The surface this binder covers is a patchwork of helices and loops, rich in aromatic and charged side chains, together with a stretch near the amino terminus. It belongs to chloroplastic superoxide dismutase [Fe] 3 of flowering plants (Mesangiospermae).

The target sequence is: MSSCVVTTSCFYTISDSSIRLKSPKLLNLSNQQRRRSLRSRGGLKVEAYYGLKTPPYPLDALEPYMSRRTLEVHWGKHHRGYVDNLNKQLGKDDRLYGYTMEELIKATYNNGNPLPEFNNAAQVYNHDFFWESMQPGGGDTPQKGVLEQIDKDFGSFTNFREKFTNAALTQFGSGWVWLVLKREERRLEVVKTSNAINPLVWDDIPIICVDVWEHSYYLDYKNDRAKYINTFLNHLVSWNAAMSRMARAEAFVNLGEPNIPIA

The starting design is a 79-residue minibinder: DKEYDVHIMLVPEDDGNYVVIFTFDFNYQEYEQKAHLIYEDGEYQFEVSREELLAKGLSDEDIEAILKRVAELIIEELQ

Computed backbone of the complex, before any changes:
């Protein structure tokens, strides 16, 4: 293998199995071309865009189980990127204004033929849900009604942990693992989804999720996804969030309220 | 000009090298690719599998544009 090395330079060449980068100083020709996206306004039609929500804890509050640097990149750049891109897409087509995020996801999923906005809309939702599925001092076992429902639907909390972990380890490629409540069966289930897909596209009610895209854990755990998931279940997952989400979901199902999911 | 929405995460290794995890959009799908940033003789070399990138359906032009953006982001991060 021939290596192309230049002092103070990072460059790339294309070969059968590798590309190498040139130095920053030699690549400092990028035009930070700010695309001038002129919003044509025939009137005041823009009511609101989706904002970047902060996690419900400081970015270092999940240490040592999820590093501040992971959150700075994952929330501060990836999640922000989805929000910014979604807002840019919506600025070009005002037919989608006024939806809740959940309505937007369902509308843009388009019965399995996703519109261009689906990926960003779903990832905005997934990341908000993920940050709120964790808490400082989280993990361990749930209490009260959550544990009773897990025992009923999985046979034991240990069986639930095994199913959740197995789903995470068998999710090939990037994706998510979810604990959901099935509306009709009123039963908890573990599901896994590829890429940006989430359970709202099937009208399942999400209870907890974990992100298994490598950038969510690689800094802290490298290729040890099993350790990441074990740490999530032992030290990060918010069973308080699960309890609140289940209680609200059961109220909707039991009272015959409109089928509008609560995130 | 296509928008790939590239993001990076630099993961330091003990020897002054990095694993680079970058994400990008292509055909309204999001992809994640692992690569390496290798420090030799006072310089960095960025190494990524061309075969893996081609397997995602990227053209050579797409690959060049994405990797140029990755390089800009690496430069920004290392400063």
């Amino acid at each position: 293998m021939s290596s192309c090395v230049v002092t103070t330079s990072c460059f790339y060449t294309i070969s059968d199995s590798s590309i190498r980068l040139k130095s920053p100083k030699l690549l400092n020709l990028s035009n930070q071309q700010r695309r001038r996206s002129l919003r044509s306004r025939g009137g005041l039609k823009v009511e609101a865009y989706y904002g970047l929500k902060t996690p419900p804890y400081p970015l270092d509050a999940l240490e040592p189980y999820m590093s501040r640097r992971t959150l700075e990149v994952h929330w501060g750049k990836h999640h922000r990127g989805y929000v910014d891109n979604l807002n840019k897409q919506l600025g070009k087509d005002d037919r989608l204004y006024g939806y809740t995020m959940e309505e937007l996801i369902k509308a843009t999923y388009n019965n399995g033929n996703p519109l261009p906005e689906f990926n960003n809309a779903a990832q905005v939702y997934n990341h908000d849900f993920f940050w709120e599925s964790m808490q400082p001092g989280g993990g361990d076992t749930p209490q009260k009604g959550v544990l009773e429902q897990i025992d009923k639907d999985f046979g034991s909390f240990t069986n639930f942990r095994e199913k959740f972990t197995n789903a995470a380890l068998t999710q090939f490629g990037s994706g998510w693992v979810w604990l959901v409540l099935k509306r009709e069966e009123r039963r908890l289930e573990v599901v896994k989804t590829s890429n940006a897909i989430n359970p709202l596209v099937w009208d399942d009610i999400p209870i907890i999720c974990v992100d298994v895209w490598e950038h969510s854990y690689y800094l802290d755990y490298k290729n040890d996804r099993a350790k990441y998931i074990n740490t999530f279940l032992n030290h990060l997952v918010s069973w308080n969030a699960a309890m609140s989400r289940m209680a609200r979901a059961e109220a909707f199902v039991n009272l015959g309220e409109p089928n509008i999911p609560i995130a | 000009d296509k928008e790939y929405d590239v993001h990076i995460m630099l993961v330091p290794e003990d020897d002054g090298n990095y694993v680079v995890i970058f994400t990008f959009d292509f055909n309204y799908q999001e992809y994640e690719q692992k690569a390496h940033l290798i420090y030799e003789d006072g310089e960095y070399q960025f190494e990524v599998s061309r075969e893996e990138l081609l397997a995602k359906g990227l053209s050579d032009e797409d690959i060049e544009a994405i990797l140029k953006r990755v390089a800009e982001l690496i430069i920004e991060e290392l400063q």

All structures and binding outcomes here are computed, and none comes from an experiment. Each variant mutates the running best, initially the starting design, and is compared with it. Mutated residues always belong to the binder, and target residues are labelled as such. Mutations arrive together, so any account of one alone is an inference.

The first variant has asparagine in place of Tyr28, aspartate in place of Gln45 and leucine in place of Glu64. Tyr28, in a loop, rests on target Pro116; Gln45, on the fourth strand, hydrogen-bonds to target Arg20; Glu64 has no steady partner. Carrying these mutations, the binder is predicted to attach less firmly. Asn28 keeps the proline contact, but the binder shifts and Asp45 misses the arginine despite its complementary charge, a plausible cost.

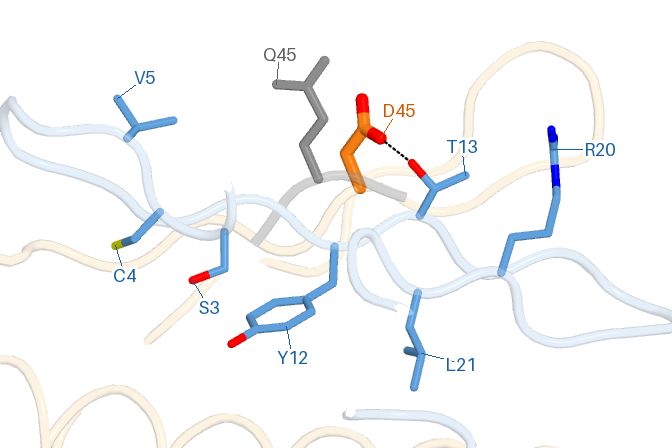
Aspartate (orange) in place of Gln45 (gray), with target residues (blue) including Arg20 and Leu21. The close-ups each come from a single predicted structure, whose polar contacts are dashed; the description keeps to bonds found in a majority of the models.

Next come serine in place of Asp41, lysine in place of Glu43 and aspartate in place of Leu53, none at a position in steady contact. The predicted interaction is essentially unaffected. The binder sits differently, yet Lys43 only grazes target Thr13 and the other two remain free, which may explain the indifference.

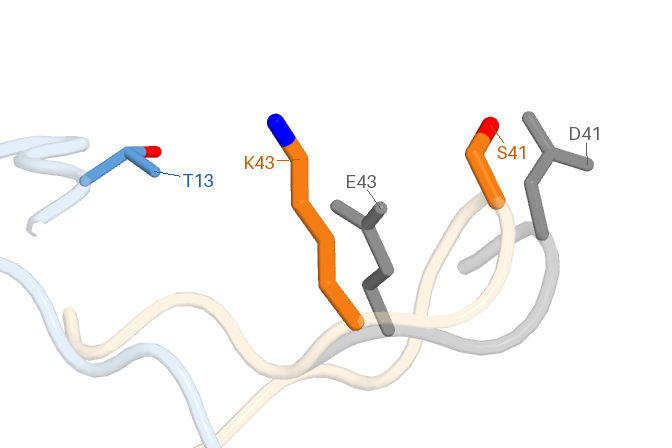
Lysine in place of Glu43 and serine in place of Asp41, with target Thr13 and the old binder laid onto the new pose.

The third variant puts aspartate in place of Glu32, asparagine in place of Phe46 and serine in place of Leu67. Glu32, on the third strand, hydrogen-bonds to target Ser174 and His215 and to the backbone of target Glu214 and His215. Phe46 brushes target Ile19, and Leu67 packs against it. Modelled in complex, this variant is seemingly a weaker binder. Asp32 holds the histidine but loses the serine and glutamate, probably because it is one carbon shorter. Two salt bridges elsewhere also disappear.

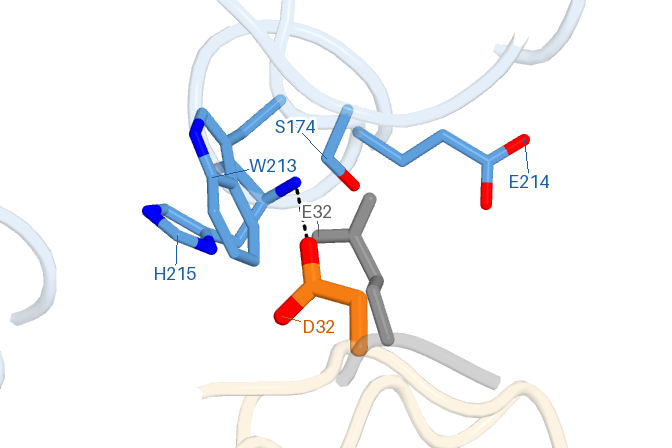
Aspartate in place of Glu32, with target Ser174, Trp213, Glu214 and His215.

Phenylalanine in place of Tyr28 comes with aspartate in place of Glu47 and alanine in place of Glu72. Tyr28 lies on target Pro116, Glu47 skims target Ser18, and Glu72 is free. By prediction, the binder is likely neither tighter nor looser. Phe28 retains the proline, suggesting the hydroxyl is dispensable. Asp47 gains a backbone hydrogen bond with target Ile19, while binder Glu77 loses its salt bridge to target Lys77.

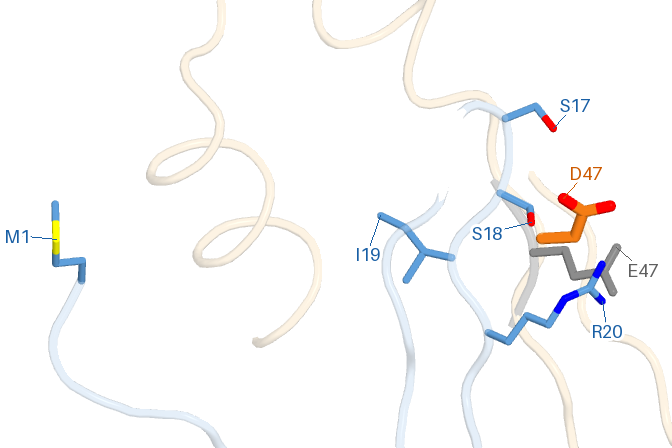
Aspartate in place of Glu47, with target Ser18, Ile19 and Arg20.

Another variant has aspartate in place of Ile21, arginine in place of Gln45 and glycine in place of Arg69. Ile21, on the second strand, nestles against target Glu214, His215 and Tyr218; Gln45 bonds to target Arg20; Arg69 has no partner. The mutations seem to diminish predicted affinity. Asp21 gives up the tyrosine and brings negative charge near the glutamate, a likely repulsion. Arg45 makes no lasting contact.

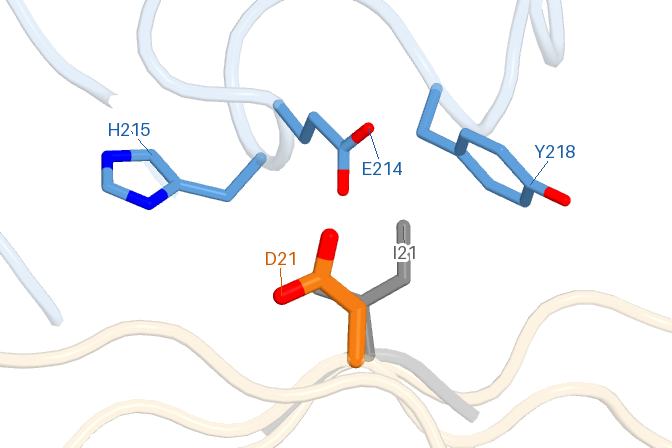
Aspartate in place of Ile21, with target Glu214, His215 and Tyr218.

Now come asparagine in place of Asp5, aspartate in place of Tyr28 and glycine in place of Glu47. The old residues respectively hydrogen-bond to target Asn85, cover target Pro116 and brush target Ser18. In the model, this looks like neither a better nor a worse binder than the running best. Gly47 loses touch, but Asn5 and Asp28 still lean on the same partners, so these loop positions appear tolerant.

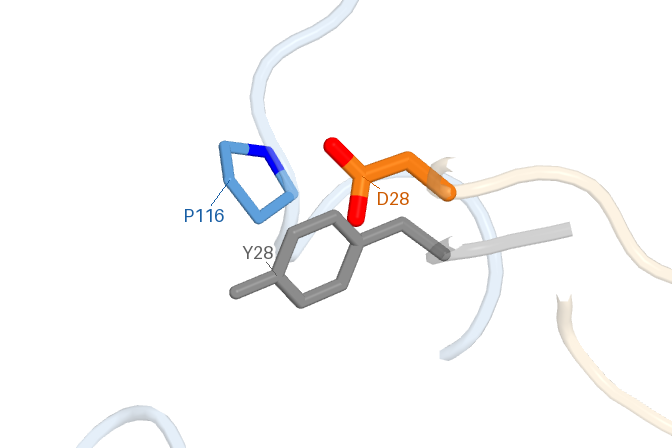
Aspartate in place of Tyr28, with target Pro116.

The third strand then receives asparagine in place of Tyr31, arginine in place of Glu32 and phenylalanine in place of Leu37. Tyr31 grazes target Trp213, Glu32 makes its hydrogen bonds around target His215, and Leu37 is unengaged. So altered, the binder is expected to attach far less firmly. No reliable placement emerges, so new contacts cannot be read. A long, positive arginine probably cannot satisfy a site that donates hydrogen bonds to a carboxylate.

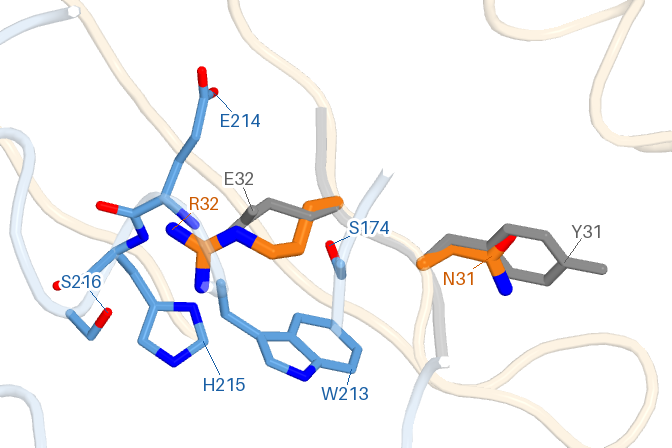
Arginine in place of Glu32 and asparagine in place of Tyr31, laid onto the earlier pose, with target Ser174, Trp213, Glu214 and His215.

The following variant carries asparagine in place of Glu30, tyrosine in place of Lys34 and aspartate in place of Glu40. Glu30 hydrogen-bonds to target Tyr82 and Gln123, Lys34 forms a salt bridge with target Glu214, and Glu40 is free. The computed interaction suffers greatly. Asn30 keeps only the glutamine hydrogen bond, and Tyr34 packs against target Tyr218 without the salt bridge. Either polar loss, or both, could be responsible.

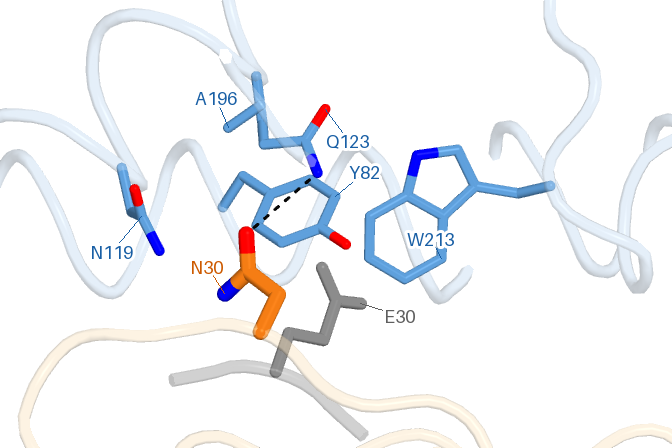
Asparagine in place of Glu30, with target Tyr82, Asn119, Gln123 and Trp213.

Glycine in place of Tyr28 is joined by isoleucine in place of Glu64 and glutamate in place of Ile75. Of the old residues, only Tyr28 has a steady partner, target Pro116. The modelled variant is seemingly a weaker binder. Ile64 reaches target Tyr12 and Ile14, but Gly28 abandons the proline, which every other replacement there retained. Glu75 stays off the target and might unsettle the binder's own fold.

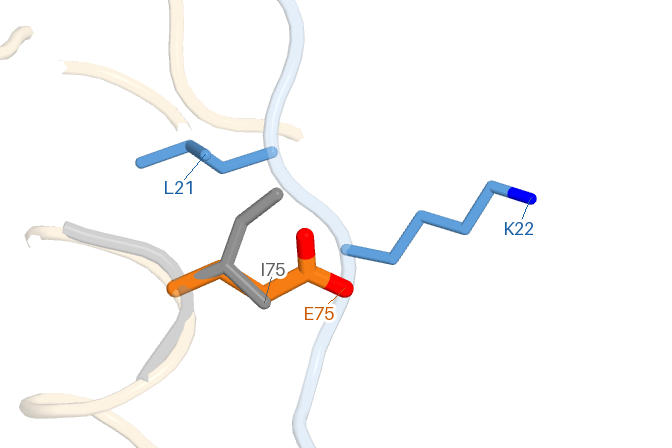
Glutamate in place of Ile75, with target Leu21 and Lys22 and the old binder laid onto the new pose.

The tenth variant has proline in place of Glu3, isoleucine in place of Tyr44 and leucine in place of Lys68. Glu3 forms a salt bridge with target Lys88, Tyr44 skims target Leu21, and Lys68, on the second helix, is free. The prediction is that these likely make a tighter binder, and this becomes the running best. Pro3 and Ile44 have no steady contacts, but Leu68 settles against target Leu21, and binder Lys34 adds packing on target Glu214. The greasy leucine pairing may be what helps.

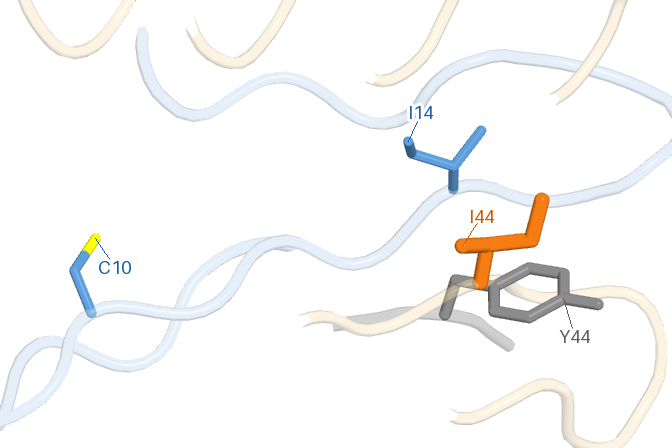
Isoleucine in place of Tyr44, with target Cys10 and Ile14.

On this background come asparagine in place of Asp5, threonine in place of Asp25 and alanine in place of Leu67. Asp5 hydrogen-bonds to target Asn85, while the others currently lack partners. The mutations seem to leave predicted affinity intact. Asn5 only brushes its neighbour and the other two stay free, again suggesting that this hydrogen bond matters little.

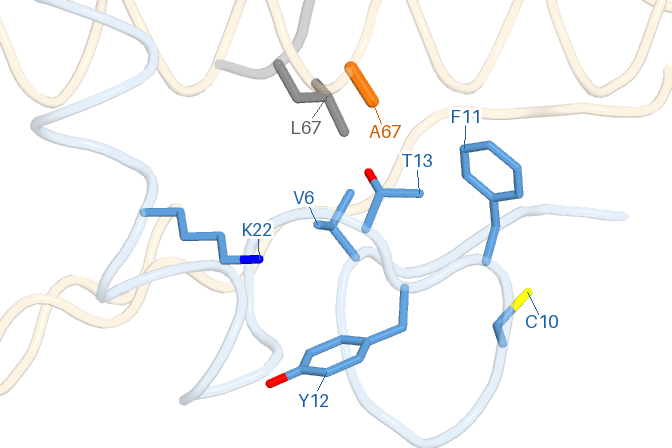
Alanine in place of Leu67, with target residues including Phe11, Tyr12 and Thr13.

Next are methionine in place of His7, aspartate in place of Gln45 and threonine in place of Glu51. His7, on the first strand, lies against target His78; the others have no steady contact in this pose. The variant looks, as computed, like a better binder and becomes the running best. Flexible Met7 spans target His78 and Tyr82, while Thr51 grazes target Asp16 and Ser17. Asp45 forms a salt bridge with target Arg20 and packs against target Lys22. Both the methionine and the aspartate may contribute. The same aspartate found no partner in the first variant, so its value apparently depends on context.

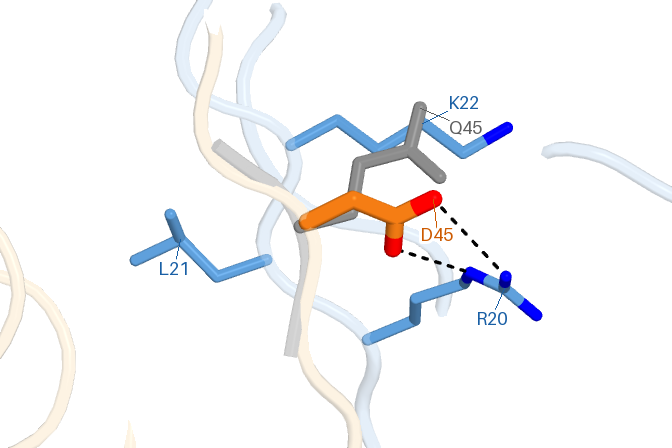
Aspartate in place of Gln45, with target Arg20, Leu21 and Lys22 and the old binder laid onto the new pose.

Methionine in place of Glu32 then arrives with glutamate in place of Asp45 and lysine in place of Glu76. Glu32 holds its network around target His215, Asp45 pairs with target Arg20, and Glu76 is free. With these mutations, the binder is predicted to attach less firmly. Glu45 preserves the salt bridge, whereas Met32 lies against target Trp213 and Glu214 without hydrogen bonds. Packing alone seems a poor substitute for the carboxylate.

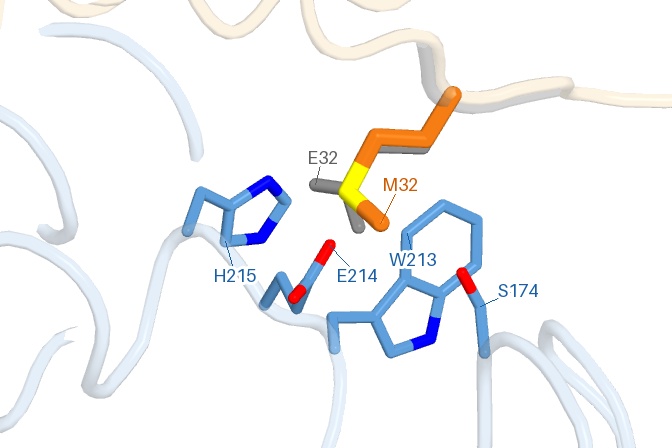
Methionine in place of Glu32, with target Ser174, Trp213, Glu214 and His215.

Another variant has leucine in place of Phe46, isoleucine in place of Val48 and glycine in place of the unengaged Glu72. Phe46 and Val48 pair backbone to backbone with target Leu21 and Ile19, respectively, and Phe46 also packs against its partner. The modelled interaction is about unchanged. Leu46 loses packing and Ile48 gains some, but both backbone bonds survive, which probably explains the tolerance.

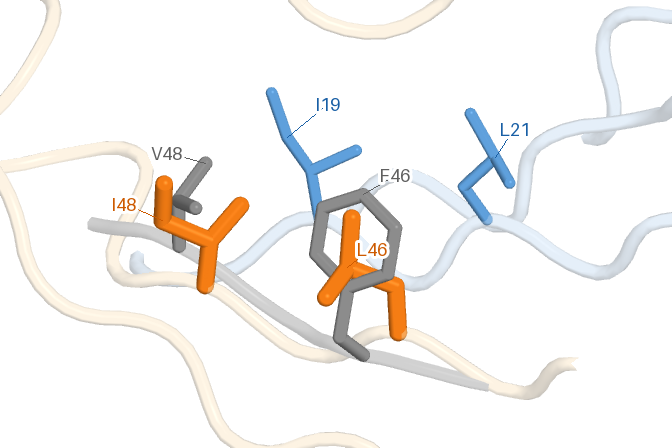
Leucine in place of Phe46 and isoleucine in place of Val48, with target Ile19 and Leu21.

Then come tyrosine in place of Met7, leucine in place of Val48 and serine in place of Glu72. Met7 touches target His78 and Tyr82, Val48 pairs with target Ile19, and Glu72 is free. Modelled with the target, this is seemingly a weaker binder. Leu48 keeps the backbone bond, and Ser72 makes only glancing contacts. Tyr7 meets target Lys77, His78 and Gly81 but misses target Tyr82, perhaps because a rigid ring cannot follow methionine's path.

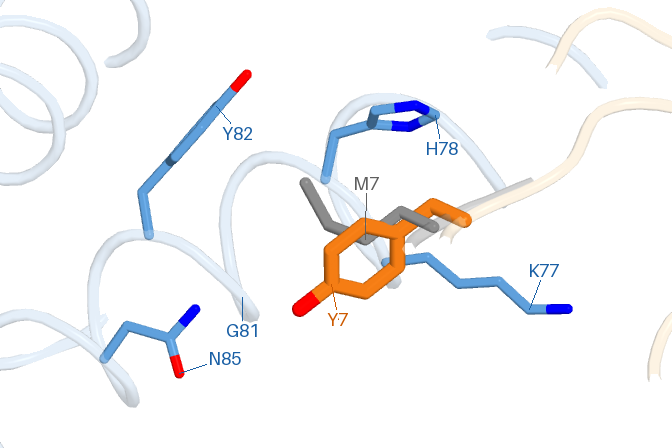
Tyrosine in place of Met7, with target Lys77, His78, Gly81 and Tyr82.

Leucine in place of Ile8 accompanies phenylalanine in place of Val19 and asparagine in place of Asp45. Ile8 brushes target Val73 and His78, Val19 rests on target Tyr218, and Asp45 pairs with target Arg20. By prediction, these likely make a looser binder. Neutral Asn45 loses the salt bridge, a probable cost. Phe19 keeps the tyrosine but binder Lys34 loses it, possibly through crowding.

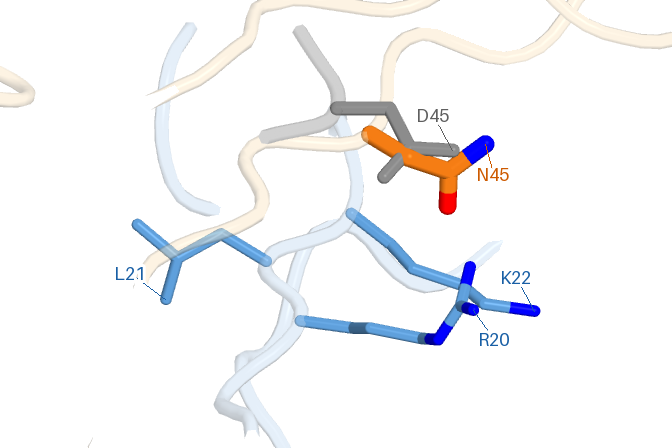
Asparagine in place of Asp45, with target Arg20, Leu21 and Lys22.

The next variant has histidine in place of Leu10, glutamate in place of Asp45 and valine in place of Leu73. Leu10 grazes target Leu219, Asp45 engages target Arg20 and Lys22, and Leu73 has no target partner. The mutations seem to diminish computed affinity. His10 remains marginal, and Glu45 keeps the salt bridge but leaves the lysine. These modest contact changes do not clearly explain the result.

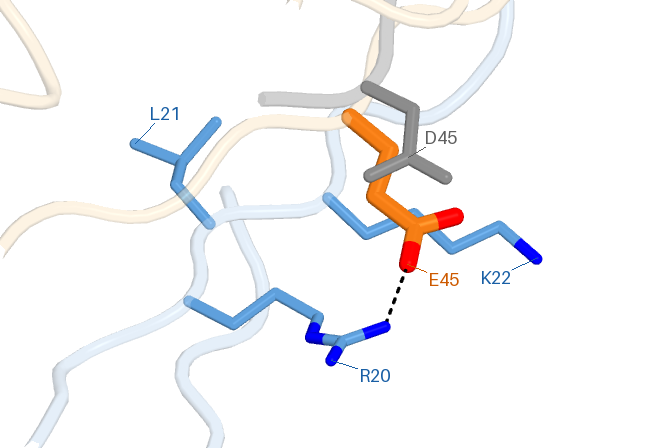
Glutamate in place of Asp45, with target Arg20, Leu21 and Lys22.

The best design overall is the twelfth variant, which carries Pro3, Met7, Ile44, Asp45, Thr51 and Leu68. It is predicted to bind far better than the start, with a confidently modelled interface.

Its sequence is: DKPYDVMIMLVPEDDGNYVVIFTFDFNYQEYEQKAHLIYEDGEIDFEVSRTELLAKGLSDEDIEAILLRVAELIIEELQ

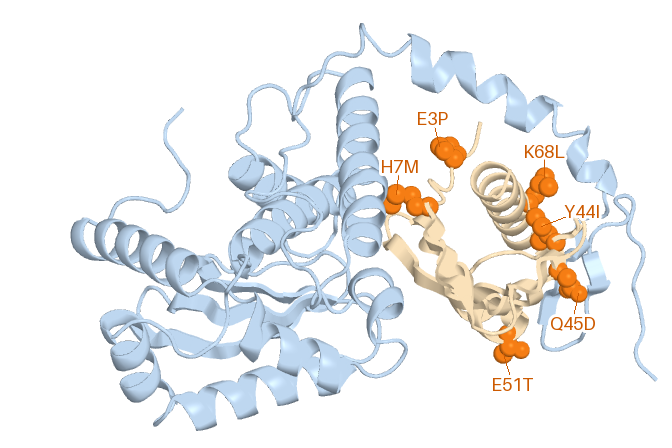
The final complex, with the target pale blue, the binder pale orange and side chains that differ from the start as orange spheres.

The predictions favor a binder that presents a specific polar face from its third strand. Binder Glu30 hydrogen-bonds to target Tyr82, Asn119 and Gln123; binder Glu32 reaches target Ser174, His215 and the nearby backbone; and binder Lys34 answers the charge of target Glu214. Beside these, they favor nonpolar side chains of moderate size: binder Met7 against target His78 and Tyr82, and binder Val19 and Ile21 against target Tyr218. Binder Met9 and Val11 extend this patch, though neither is varied.

Along the target's amino-terminal stretch, the favored design pairs backbones through binder positions 44, 46 and 48, offers Asp45 to target Arg20, and covers target Ile19 and Leu21 with nonpolar residues from its second helix. Binder positions 5 and 28 appear more forgiving, although glycine at 28 is suspect.

The changes to avoid, each seen only alongside other mutations, are shortening, neutralizing or reversing the charge of binder Glu32, replacing binder Glu30 and Lys34 together, putting an acid at binder position 21, removing the negative charge at 45, and introducing large rings at 7 or 19.